# A minibinder against a thermonuclease family protein

The starting design is a 72-residue minibinder that lays its N-terminal strand and an acidic loop along a thermonuclease family protein from Pseudomonadota. Its first and third helices and its tail gather around one target helix.

Target sequence: MQVRIAAIDAPERRQRFGPEARSRLTLLCWQQRAHITPLEKDKYGRTVAQVSCQGQDVASTQLRAGLAWVYTPYAHGFEYLQPLQAQARMEHRGLWVQTRPQPPWSYRQRYGRGH

Starting binder: QVNIALDGDEDDFRATVETLKRVFLPPLRKAATTEEGRRMVEALVRAETAREFVRLARELIRRHGINLFQPQ

Co-folded model of the target and the binder:
């Protein structure tokens, strides 16, 4: 089953902070039992879901670390995530150390997926 | 096990051991204030695989109550 974490967008693999985001997800979820709450399917057939690993909400932990963006078009019902992003930004965590961080959707337009 | 994709058509979320070390050794060294903790950090430095690194890092985090994943 392919799962996309609801309400957030993370830096691409080759984008700054992409490896950091993947490293944190690996430490949290790899070979761990995940609790998955399915919400819908996206246009590629992936299950969009809320995910918890080791008792931690994945979207929340990534946002607190400055390793993801709230993706506003699909964040209905996830308004609690906005303060987490705001806190990470205010404290210059992760990607928020950058003066003008490039959102992943902008990076994809310029460089394509998988970068 | 569940494959988790962060944003796209590619869904390999596992990081390499080199990336795990770069990301996690600095904060874990800072947090490892006991002799046991420092010994565990040295084992992390020597880890050769992502699986080995992750196993040891999770144990260090648990034993020291390191707050990497809990709400702030």
């Amino acid at each position: 089953m392919q799962v996309r974490i609801a309400a957030i967008d993370a830096p691409e693999r080759r984008q700054r902070f992409g490896p950091e985001a993947r490293s944190r997800l690996t430490l949290l979820c790899w070979q761990q039992r995940a609790h998955i709450t399915p919400l819908e399917k996206d246009k590629y057939g992936r299950t969009v879901a809320q995910v918890s690993c080791q008792g931690q909400d994945v979207a929340s932990t990534q946002l607190r670390a400055g390793l993801a963006w709230v993706y506003t078009p699909y964040a209905h019902g996830f308004e609690y995530l906005q303060p987490l992003q705001a806190q990470a930004r205010m404290e210059h965590r992760g990607l928020w150390v950058q003066t003008r961080p490039q959102p992943p959707w902008s990076y994809r337009q310029r460089y394509g997926r998988g970068h | 096990q569940v494959n988790i994709a962060l944003d796209g058509d590619e869904d390999d979320f596992r990081a390499t051991v080199e990336t795990l070390k770069r990301v996690f050794l600095p904060p874990l060294r800072k947090a490892a204030t006991t002799e046991e903790g420092r010994r565990m950090v040295e084992a992390l430095v020597r880890a050769e695989t992502a699986r080995e690194f992750v196993r040891l890092a999770r144990e260090l985090i648990r034993r020291h109550g390191i707050n990497l994943f809990q709400p702030q």

All structures and outcomes here come from computation, and none from measurement. Each candidate makes changes to the binder and is compared with the baseline, the best design so far.

## The helical face and the acidic loop

Does L20V+F24M+Q70N compromise recognition of the target?

Prediction: Yes, severely. In the baseline, L20 and F24 of the first helix cover target S23, R24 and L27, while Q70 in the tail only grazes target Q56. The candidate has no reliable bound structure. Shrinking the leucine and removing the ring may undo the helix packing, though the changes cannot be separated.

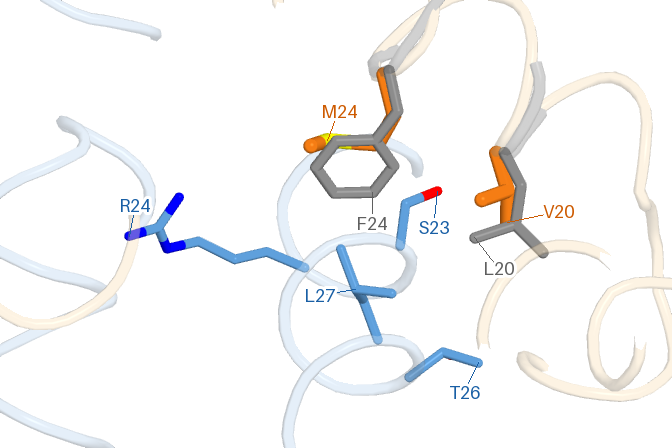
L20V and F24M overlaid on the baseline pose near target S23, R24 and L27, with old side chains gray, new ones orange and target residues blue. These views use one predicted model apiece and draw its polar contacts as dashes; the text goes by what most predictions agree on, which may be fewer bonds.

D7Y+V54F: keep or toss, binding-wise?

Prediction: Toss; modelled binding worsens greatly. Binder loop residue D7 sits near the like charge of target D9, and V54 on the third helix rests on target L27. With both made aromatic, no convincing pose emerges. The added bulk may outweigh any relief from repulsion.

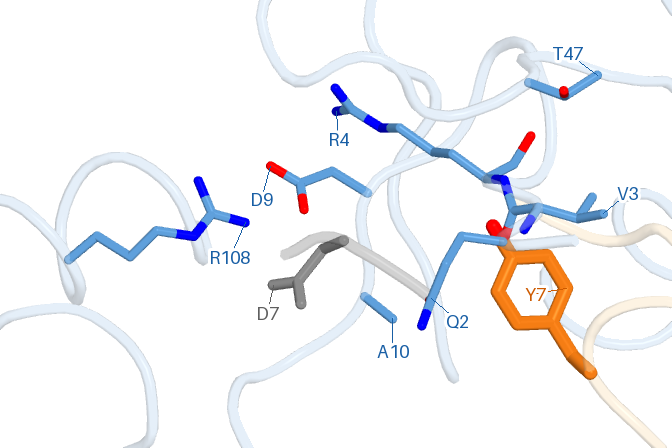
D7Y overlaid on the baseline pose near target R4, D9 and A10.

Can you tell me whether G8D improves or worsens binding to the target?

Prediction: It improves computed binding. The loop glycine has no lasting contact, whereas aspartate forms salt bridges with target R4 and R108. A carboxylate appears to suit this basic patch. G8D joins the baseline.

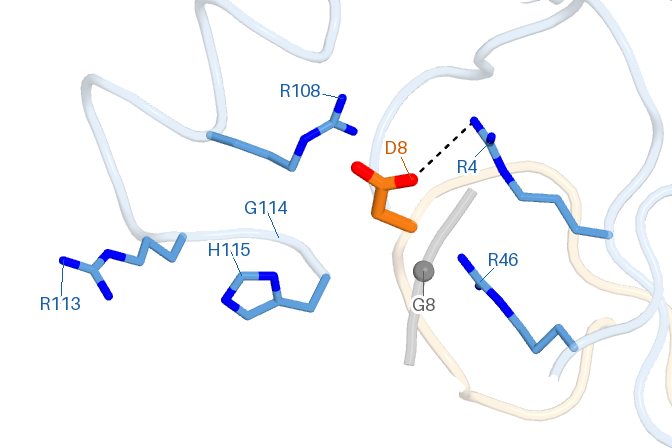
G8D beside target R4, R46 and R108.

## The loop along the target helix

Tell me whether the L6F variant gains or loses affinity for the target.

Prediction: Neither; expected affinity is about the same. Binder L6 nestles against target A10, A21 and L25 and makes a backbone hydrogen bond with that A10. Phenylalanine reaches target I5 but gives up A21 and the bond, apparently an even trade. Leucine stays.

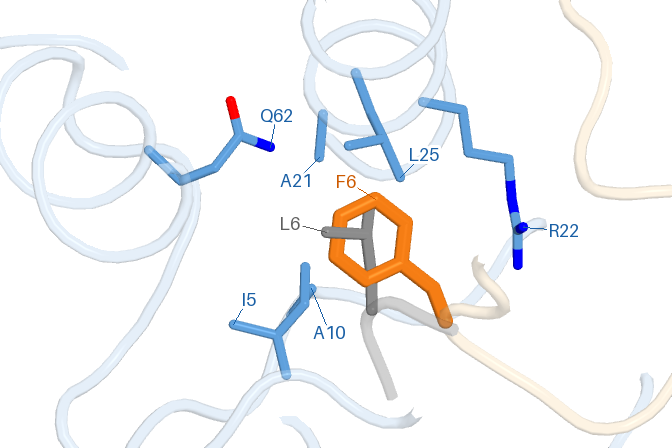
L6F among target I5, A10, A21 and L25.

Classify the effect of F13I+R14W+Q70S on interface affinity: enhancing, neutral, or detrimental?

Prediction: Neutral. Binder F13 covers target L25, T26, C29 and W30, of which isoleucine keeps only L25. Next door, tryptophan covers all of them where arginine meets only target W30, which probably compensates. Binder position 70 remains marginal, and the baseline stands.

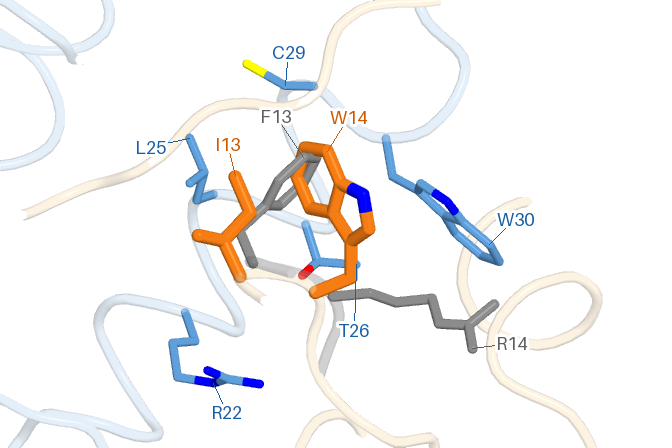
F13I and R14W beside target L25, T26, C29 and W30.

Does F13Y+A32V compromise recognition of the target?

Prediction: No, modelled recognition improves. Tyrosine retains target L25, T26 and W30, lets go of C29, and adds a hydrogen bond to the W30 backbone. Binder position 32 makes no stable contact either way, so the hydroxyl is the likelier cause, though it is not tested alone. Both changes carry forward.

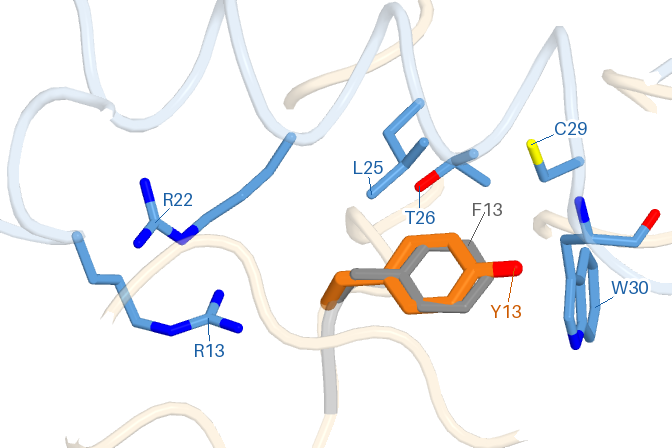
F13Y beside target L25, T26 and W30.

D8M+V23R: keep or toss, binding-wise?

Prediction: Toss; computed binding is far worse. Binder D8, now paired with target R4 and R46, becomes a methionine that merely brushes target T26. On the first helix, V23R keeps target E20 but loses S23. The missing salt bridges plausibly contribute.

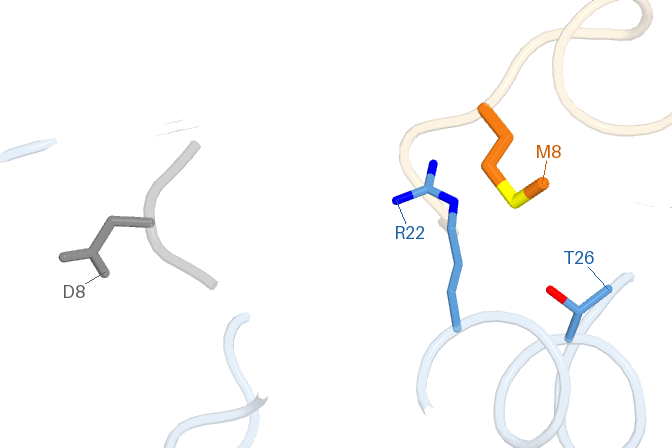
D8M near target R22 and T26, with the old binder overlaid on the new pose.

Can you tell me whether D9W+L20F+V54F improves or worsens binding?

Prediction: It greatly worsens modelled binding. The tryptophan loses the aspartate's contact with target R113, and both new phenylalanines lie against target L27. The binder shifts, and its N3 loses backbone pairing with target M1 and V3. Bulk on the helical face may lever the strand away.

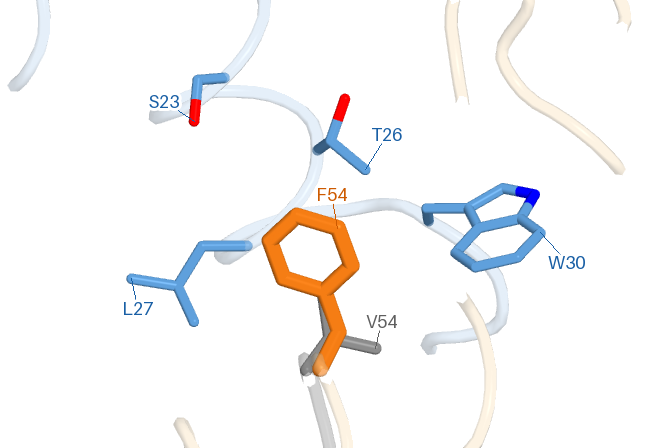
V54F beside target T26, L27 and W30.

Tell me whether the D9N+Y13F+R22E variant gains or loses affinity.

Prediction: It is expected to lose a great deal. D9N leaves only glancing contacts in place of packing with target R113, and Y13F removes the hydrogen bond to the target W30 backbone. R22E puts an acid where the first helix has a salt bridge to target E20. Any of these losses could matter.

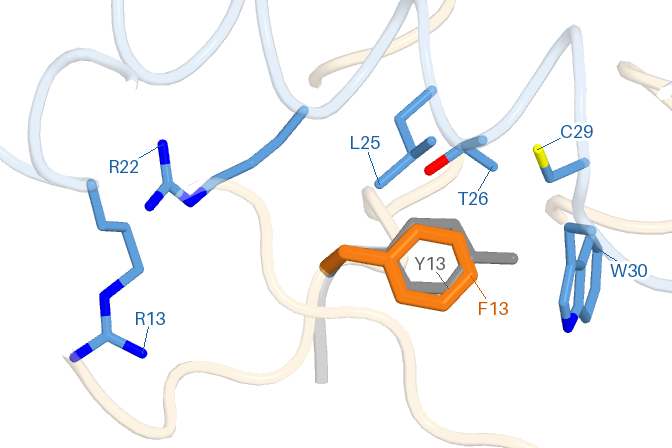
Y13F beside target L25, T26 and W30.

## The hydrophobic pocket and the tail

Classify the effect of L6A on interface affinity: enhancing, neutral, or detrimental?

Prediction: Detrimental. Leucine fills the space among target A10, A21, R22 and L25, where alanine holds no contact. Since phenylalanine is tolerated, the pocket seems to need a sizeable nonpolar group.

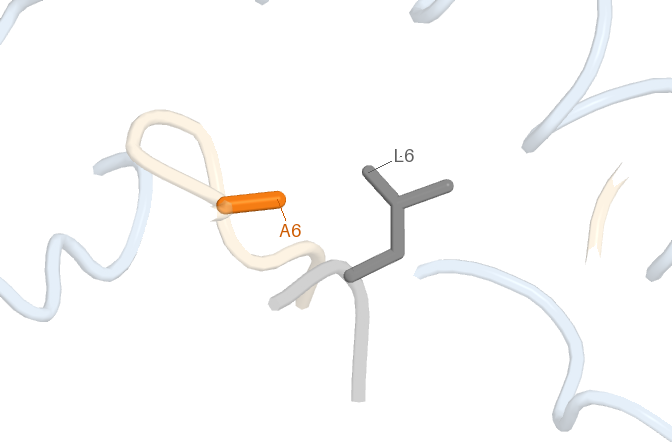
L6A, with the old binder overlaid on the new pose and no target residue near enough to draw.

Does L6Y+F69I compromise recognition of the target?

Prediction: Yes, modelled recognition suffers. Tyrosine still occupies the pocket and hydrogen-bonds to target Q62. In the tail, F69 spans target R24, L27, L28 and Q56, but isoleucine touches only target R64. That loss is a plausible cause, although burying a hydroxyl may also carry a cost.

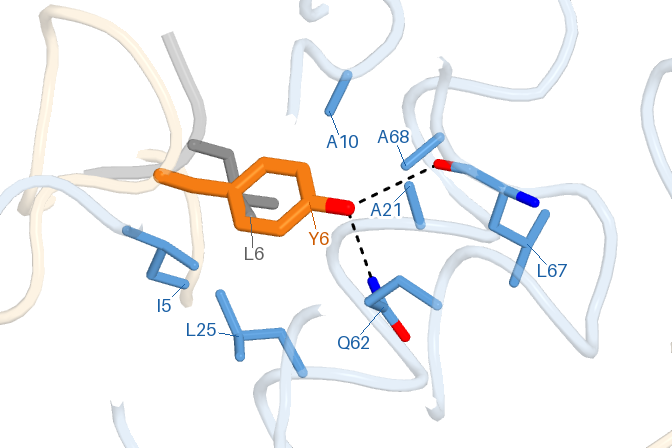
L6Y among target I5, A10, L25 and Q62.

## The helix edges and the strand

T19D+R58N: keep or toss, binding-wise?

Prediction: Keep; computed binding improves. On the third helix, R58 hydrogen-bonds to the backbone of target T26, L27 and W30. The shorter asparagine retains the L27 bond and adds one to target Q54, while T19D loosens contact with target P19. These contacts do not clearly explain the gain. Both changes enter the baseline.

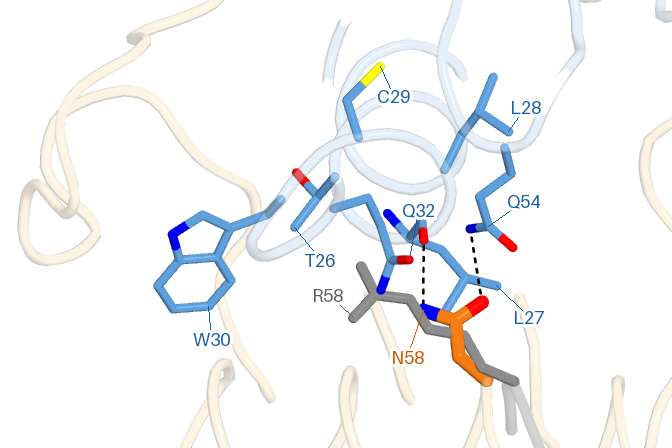
R58N near target L27, W30, Q32 and Q54.

Can you tell me whether D7N+I61M improves or worsens binding?

Prediction: Neither; it looks neutral. Binder D7 now lacks a steady partner, whereas asparagine's amide donates hydrogen bonds to the backbone of target A10 and P11. On the third helix, methionine settles onto target L27, which isoleucine hardly reaches. The extra contacts bring no clear benefit, and the baseline stands.

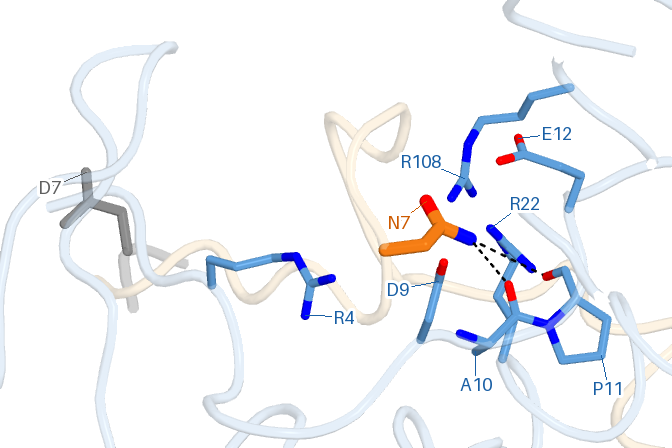
D7N near target R4, A10 and P11, with the old binder overlaid on the new pose.

Tell me whether the I4L+K30R variant gains or loses affinity.

Prediction: Neither; expected affinity hardly moves. In the strand, leucine keeps target L25 and V51, trading I5 and a backbone bond to V3 for packing against V3 and C29. Binder position 30 has no regular partner before or after. The candidate is set aside.

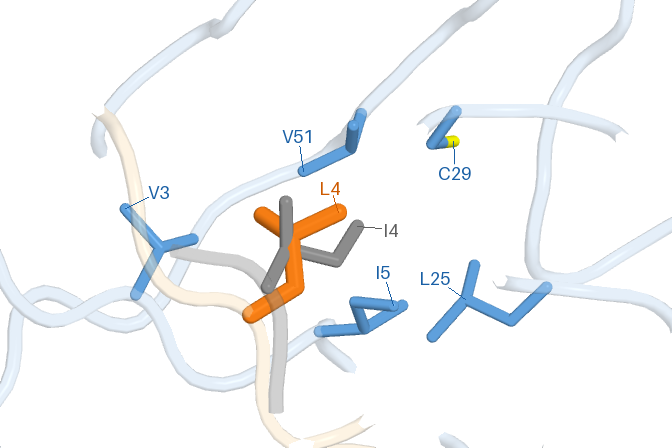
I4L among target V3, I5, L25, C29 and V51.

Classify the effect of I4L alone on interface affinity: enhancing, neutral, or detrimental?

Prediction: Neutral. Leucine makes the same exchange of contacts, suggesting that this nonpolar patch accepts either branching pattern. The baseline is unchanged.

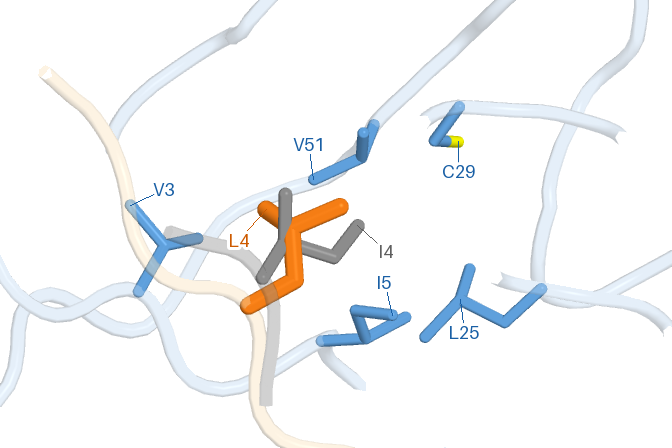
I4L beside target V3, L25, C29 and V51.

Does I4L+D7N+I61M compromise recognition of the target?

Prediction: No, modelled recognition improves. Leucine repacks as before, asparagine bonds to the target A10 backbone, and methionine meets target L27. The parts look neutral in separate candidates, so small benefits may be adding up, though the contacts do not show how. All three carry forward.

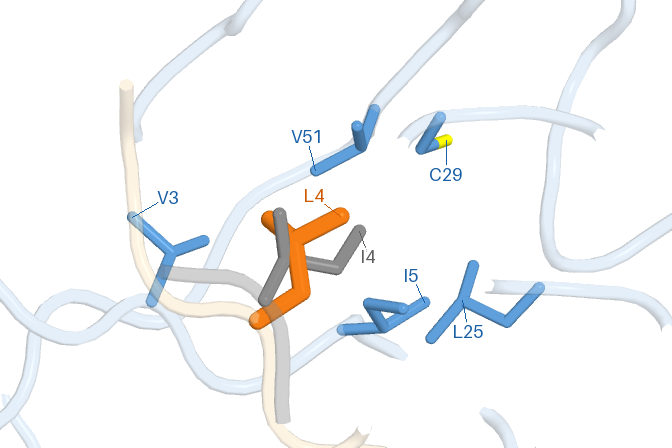
I4L with target V3, I5, L25, C29 and V51 around it.

A50V: keep or toss, binding-wise?

Prediction: Either; computed binding is essentially unaffected. Alanine and valine both reach target W30 from the third helix, and the larger side chain finds no new partner. Alanine stays.

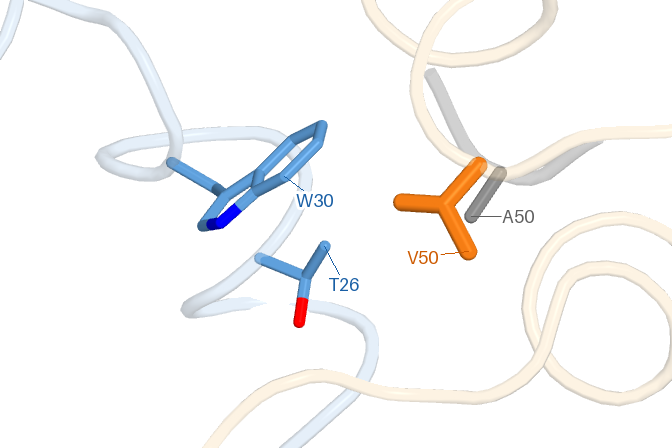
A50V near target T26 and W30.

## The whole interface

The best design carries I4L+D7N+G8D+F13Y+T19D+A32V+R58N+I61M. It has a confidently modelled interface and is predicted to bind far better than the start.

Final binder: QVNLALNDDEDDYRATVEDLKRVFLPPLRKAVTTEEGRRMVEALVRAETAREFVRLANELMRRHGINLFQPQ

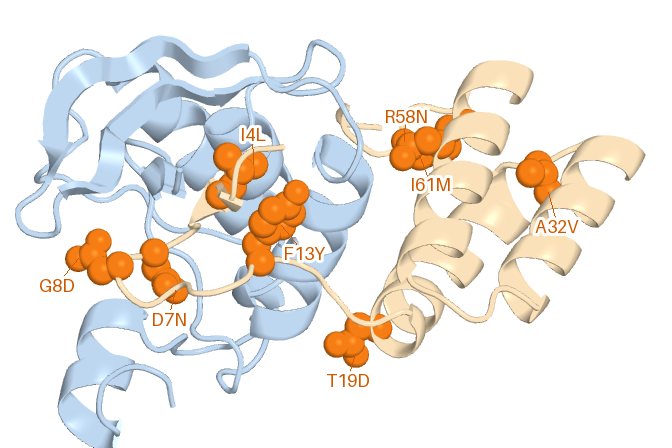
The final complex, with the target pale blue, the binder pale orange and side chains that differ from the start as orange spheres.

The predictions favor a binder strand that pairs with the target's N-terminal backbone, with leucine or isoleucine at position 4. In the following loop they favor a substantial nonpolar side chain at 6, an aspartate at 8 facing the target's arginines, and a tyrosine at 13 that can both pack and hydrogen-bond. Asparagine at 7 and methionine at 61 show a benefit only alongside leucine at 4.

Around the target helix, the favored designs keep binder L20, F24, V54 and F69 for packing and binder R22 opposite target E20, and the best has asparagine at 58. The evidence for these positions comes from combined changes. The predictions disfavor emptying the pocket at position 6, and likewise combinations that remove salt bridges, strip the rings from 24 or 69, or crowd 20 and 54 with aromatic side chains.